Mutating a nanobody against a MIP18 family-like protein

The target, a MIP18 family-like domain-containing protein from the Patescibacteria group (possibly just one domain of it): MAKINIKQIKEKLTEVLDPELNISIVDLGLIYETKQLKNYKISILMTLTSMGCPLISTIEQEIKNKLGELGIPENKIEVKLTFDPPWTMDMMSKRAKAMLGI

The starting binder, a 122-residue nanobody: EVQLQASGGGLVQAGGSLRLSCAASGSNFKINIMAWYRQSPGKERELVAKSIPRWTVYADSVKGRFTISNDAAKNTVDLQMNSLKPEDTAVYYCNARVGGPNTPFEDSRDVWGQGTQVTVSS

The site consisted of target loop residues L17, P19 through I23, T49, S50, W87, G101 and I102, along with helical residues M89, R95, M99 and L100. Numbering runs sequentially along each chain, without an antibody scheme. All structures and binding effects here are predictions, not laboratory measurements.

Each candidate was built from, and compared with, the best design so far, called the template. Mutations always refer to the nanobody. The first template was the starting sequence, which the model could not place confidently, so its contacts were unknown.

The first candidate, R54->K, exchanged one positive side chain for another in CDR2. The calculation was indifferent to it. The pose remained uncertain, and the template kept its arginine.

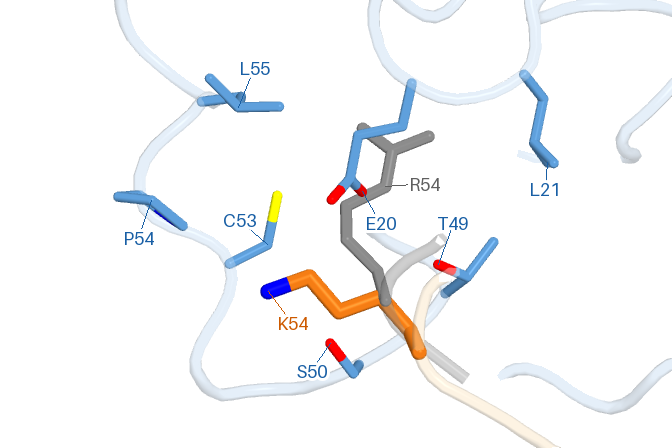
R54->K near target E20, L21, T49 and S50, with the old side chain in gray, the new one in orange and target residues in blue. Each close-up shows one of several predicted models, with close polar atoms joined by dashes; some don't hold up in repeat predictions, and the text doesn't count them.

R97->A/F105->T replaced two large CDR3 side chains with small ones, removing a charge and an aromatic ring. This was disfavored by the calculation, and no reliable pose emerged to explain why.

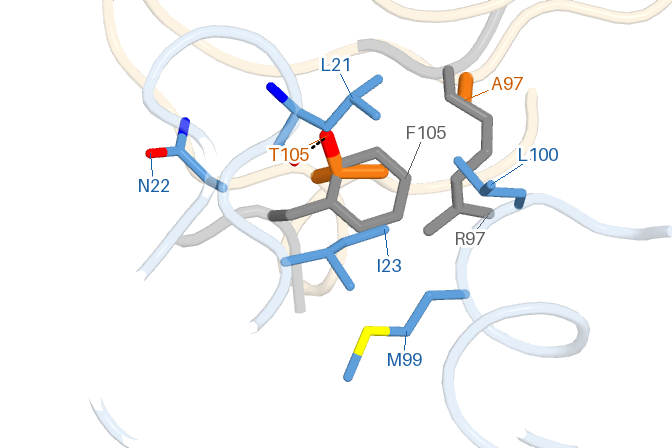
R97->A/F105->T, with target L21, N22, I23, M99 and L100.

I33->L/F105->P paired a change of branching in CDR1 with a proline in CDR3. The calculation disfavored the pair. Proline restricts the backbone and cannot donate a backbone hydrogen bond, but with the complex still unresolved, any role for that was a guess.

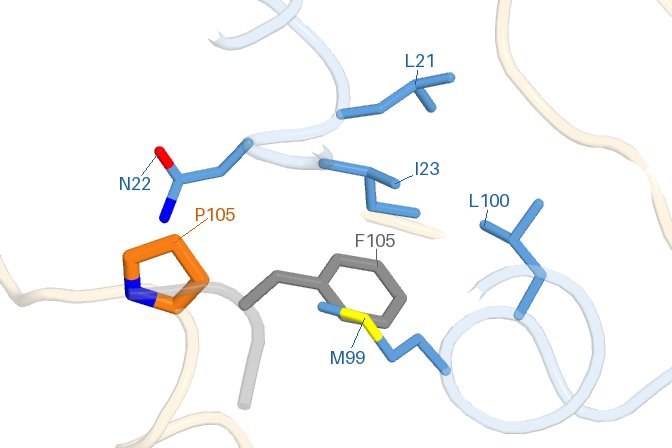
F105->P beside target L21, N22, I23, M99 and L100.

P53->R/F105->I/E106->P traded a CDR2 proline for a positive charge, and a ring and an acid in CDR3 for isoleucine and proline. It too was disfavored, with no dependable contacts to interpret.

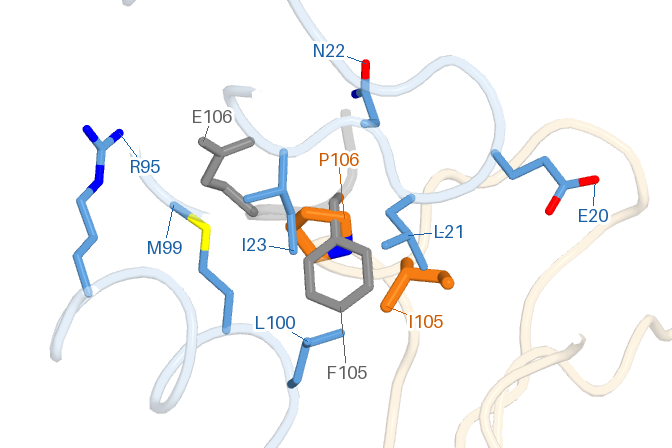
F105->I/E106->P, with target N22, I23, R95, M99 and L100.

K50->S/R54->L took two positive charges out of CDR2. The calculation preferred the template, and the binder's position stayed unsettled.

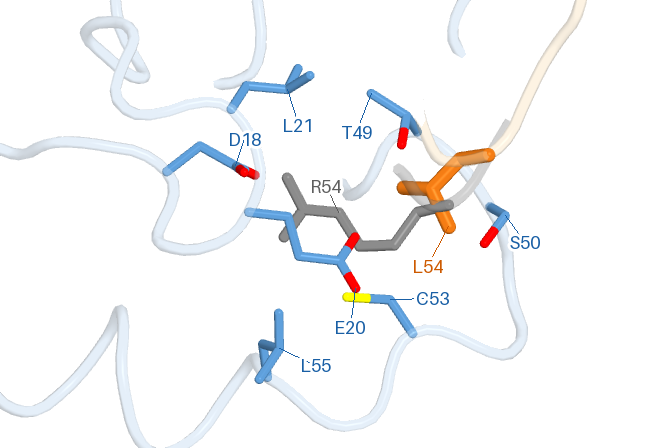
R54->L near target D18, E20, L21, T49 and S50.

I33->F/P104->R put an aromatic ring in CDR1 and replaced a CDR3 proline with arginine. This candidate was favored by the calculation and became the template, now with a confident pose. Binder F33 packed against target L100, while binder R104 lay along target L17, despite the like charge of target R95 nearby. The ring may have covered the leucine better, and losing proline may have let CDR3 settle, but the two effects could not be separated.

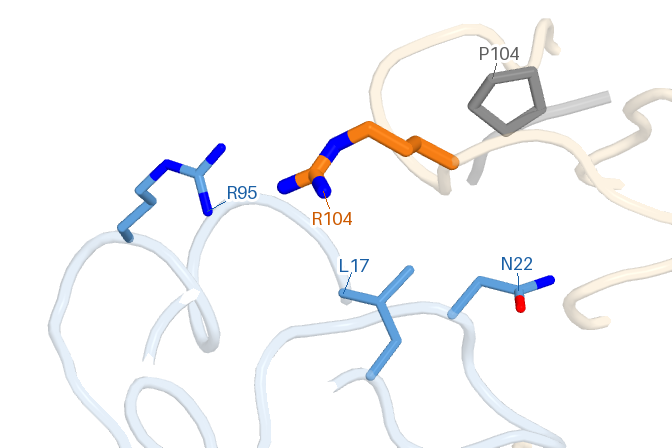
P104->R with target L17, N22 and R95.

Next came K50->M/F105->I. In the new template, binder K50 hydrogen-bonded to the backbone of target L100. Binder F105 packed against target I23, M99 and L100 and made a backbone-to-backbone hydrogen bond with N22. The calculation disfavored the candidate, and the pose became uncertain. Methionine cannot replace lysine's hydrogen bond and isoleucine offers less surface than phenylalanine, so either could have been responsible.

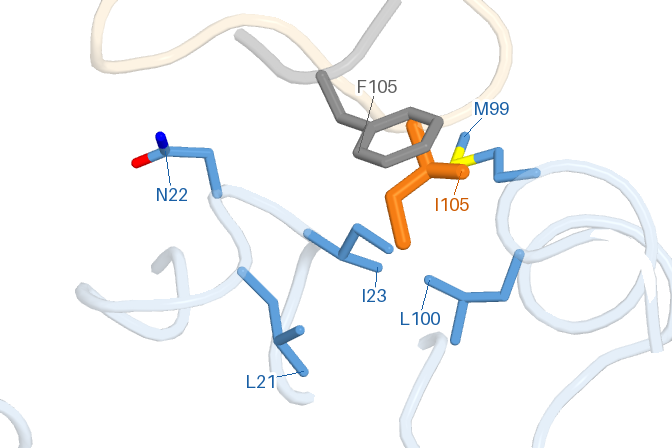
F105->I overlaid on the template's pose, with target L21, N22, I23, M99 and L100.

K50->V/R104->W changed the same lysine along with the arginine resting on target L17. It was strongly disfavored and could not be placed with confidence. Tryptophan removed the like-charge pairing with target R95, but any relief was apparently outweighed by its rigid bulk, the loss of the lysine's hydrogen bond, or both.

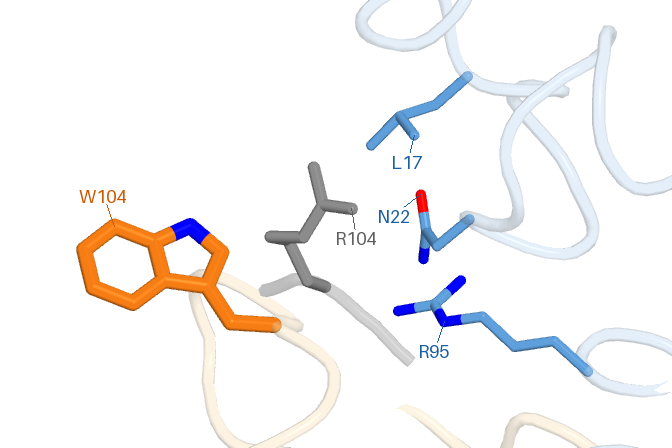
R104->W overlaid on the template's pose, with target L17, N22 and R95.

R54->H/T103->P/R104->E altered three contacting residues. Binder R54 formed salt bridges with target D18 and E20, the backbone of binder T103 hydrogen-bonded to target N22, and binder R104 touched target L17. The calculation strongly disfavored this set, which had no reliable pose. A glutamate near target R95 looks attractive on paper, but it came with a mostly neutral histidine in place of the salt bridges and a proline that may have disturbed the backbone by target N22.

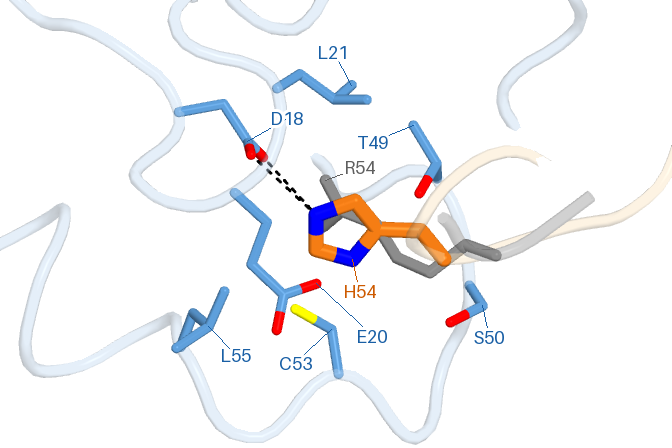
R54->H with target D18, E20, L21, T49 and S50.

In I52->W/F105->L, both original residues touched target L100, and binder F105 also reached target I23 and M99. The result was disfavored, again without a settled pose. Both replacements were hydrophobic, which suggests that shape mattered too: tryptophan may have been too large, or leucine a poor substitute for a flat ring.

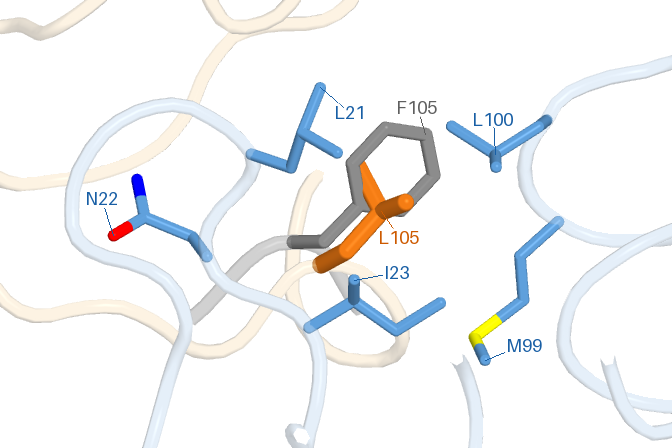
F105->L among target L21, N22, I23, M99 and L100.

N32->F/F33->Y changed neighboring CDR1 residues. Binder N32 only grazed target L21 and N22, while binder F33 sat on target L100. The calculation favored this candidate, making it the template. Binder F32 now packed against target L21 and N22, and binder Y33 kept the L100 contact. Elsewhere, binder K30 gained a hydrogen bond to the backbone of target P19, binder I52 moved from target L100 to L21, binder R54 met target C53, and binder R104 was no longer close to target R95. The added packing at position 32 is a plausible explanation, though it was not tested alone.

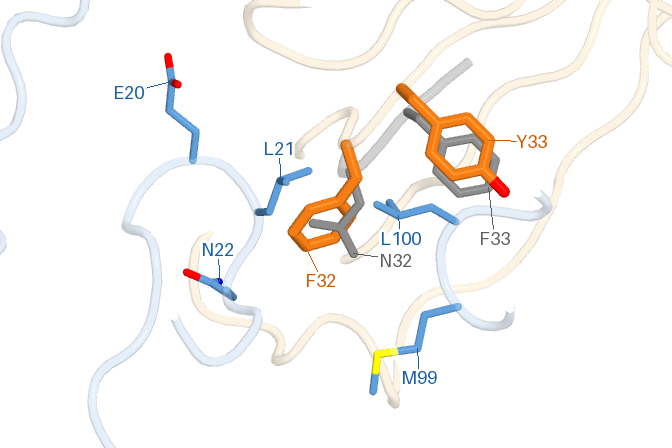
N32->F/F33->Y with target E20, L21, N22, M99 and L100.

P53->F/T103->S/R104->E followed. Binder P53 packed against target E20 and L21, while binder T103 and R104 still contacted target N22 and L17, respectively. The combination was heavily disfavored by the calculation and lost its confident pose. Every replacement of R104 had now been part of a large setback, hinting that the arginine mattered, although the bulky ring at 53 or the serine could also have contributed.

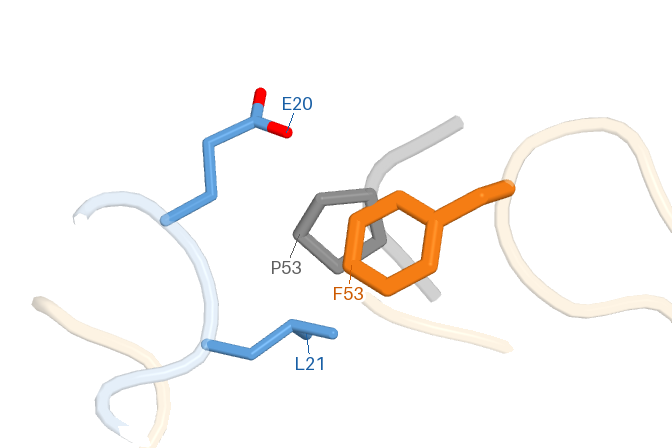
P53->F beside target E20 and L21.

P53->L changed only that proline, against target E20 and L21. It was favored and carried forward. Leucine touched the same residues, while binder I52 returned from target L21 to L100, binder R54 left target C53, and binder W55 lost a contact with target M92. Leucine may have fitted the nonpolar parts of E20 and L21 better, or removing proline may have let CDR2 adjust.

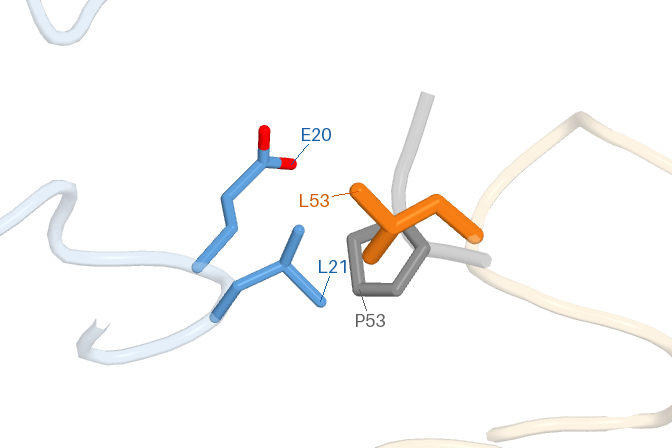
P53->L beside target E20 and L21.

Y33->F/V57->M/D107->Y spanned all three CDRs. Binder Y33 packed on target L100, binder V57 hardly reached target I102, and binder D107 had no consistent partner. The calculation favored the trio, and it became the template. Binder F33 retained the L100 contact, so the tyrosine hydroxyl seemed dispensable. Binder M57 packed against target I102, probably thanks to its longer reach. Binder Y107 made no lasting contact, leaving its contribution unclear.

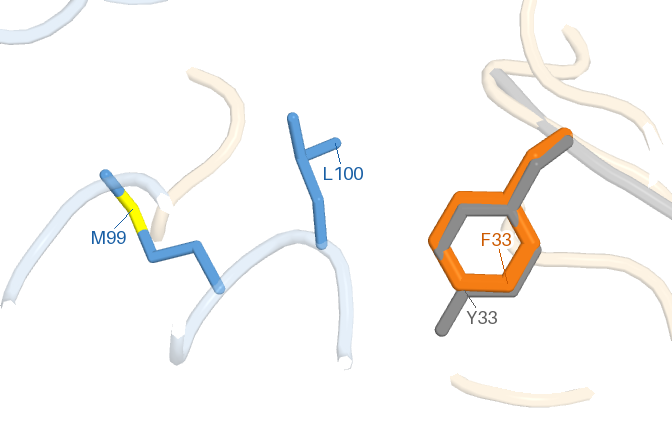
Y33->F with target M99 and L100.

L53->H put a polar ring where leucine had packed against target E20 and L21. This was disfavored by the calculation. Histidine touched and hydrogen-bonded to target E20 but gave up L21, which binder W55 now contacted. Binder R54 also lost a hydrogen bond it had been making to target T49. The new bond to E20 apparently did not repay those losses.

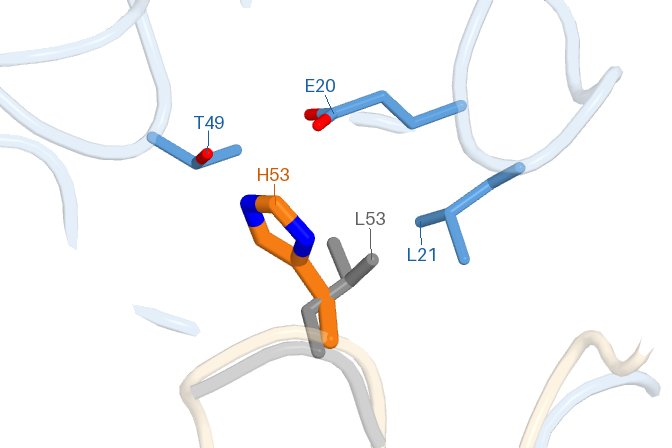
L53->H with target E20, L21 and T49.

L53->R/R54->Q moved the arginine back one position. In the template, binder L53 covered target E20 and L21, and binder R54 hydrogen-bonded to target T49 and packed on S50. The calculation found little to choose between the designs, so the template stayed. Binder R53 formed salt bridges with target D18 and E20, hydrogen-bonded to T49 and still packed on L21, whereas binder Q54 only brushed target T49 and S50. Gains at one position seem to have offset losses at the other.

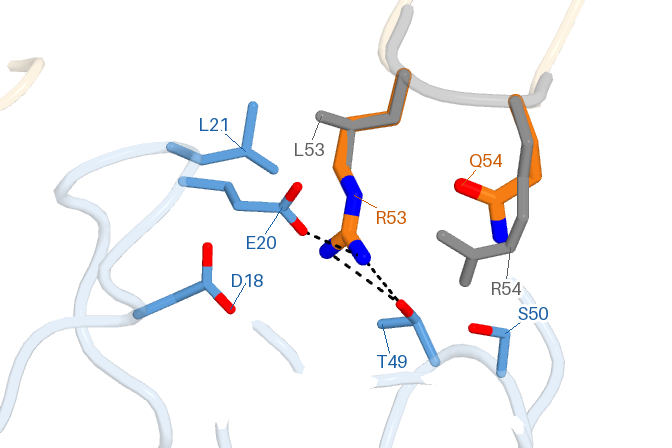
L53->R/R54->Q with target D18, E20, L21, T49 and S50.

K30->R/P101->Y/F105->Y involved three partners of target N22. Binder K30 hydrogen-bonded to it and to the backbone of target P19 and E20. Binder P101 and F105 bonded to it through their backbones, with F105 also packing on target I23, M99 and L100. The calculation disfavored the candidate. Both tyrosines preserved the earlier contacts, and binder Y105 added a hydrogen bond to the backbone of target M99, but binder R30 lost the bond to target N22. That loss, or the cost of burying a hydroxyl, may account for the result.

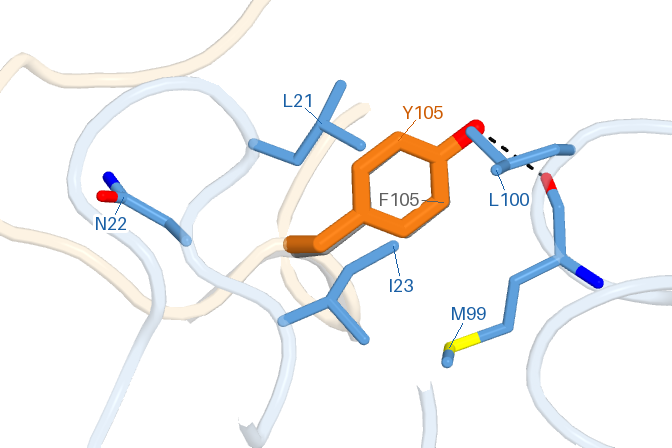
F105->Y with target L21, N22, I23, M99 and L100.

The best design overall carried N32->F/I33->F/P53->L/V57->M/P104->R/D107->Y. The calculation strongly favored it over the start and gave it a confident interface.

Its sequence: EVQLQASGGGLVQAGGSLRLSCAASGSNFKIFFMAWYRQSPGKERELVAKSILRWTMYADSVKGRFTISNDAAKNTVDLQMNSLKPEDTAVYYCNARVGGPNTRFEYSRDVWGQGTQVTVSS

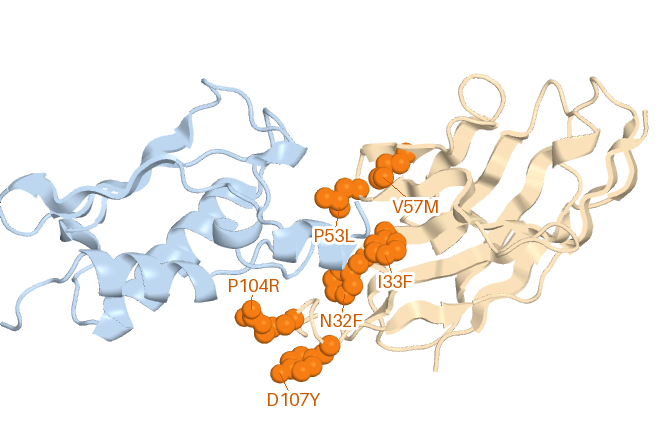
The final complex, with the target in pale blue, the nanobody in pale orange and side chains that differ from the start as orange spheres.

For this target, the predictions favor hydrophobic cover over I23, M99 and L100, supplied by binder F33, I52 and F105. Around that patch they favor an aromatic ring at binder position 32 against target L21 and N22, leucine at 53 against target E20 and L21, and methionine at 57 reaching target I102. Binder W55, never varied, packed on target T49, W87 and M89.

The modelled polar contacts centered on target N22, held by binder K30 and the backbones of binder P101, T103 and F105. Binder K50 bonded to the backbone of target L100 and G101, and binder E106 formed a salt bridge with target R95. The predictions favor keeping these, along with an arginine near target T49, which served about equally at binder position 54 or at 53 with glutamine beside it. They also favor retaining binder R104 on target L17, even though it sat near target R95 again in the final design.

The changes to avoid, by these predictions, are histidine at binder position 53 and replacements of binder K50, R104 or F105, although those three were only ever replaced alongside other mutations. An extra hydrogen bond or a better charge match on paper was not enough when existing contacts were given up with it.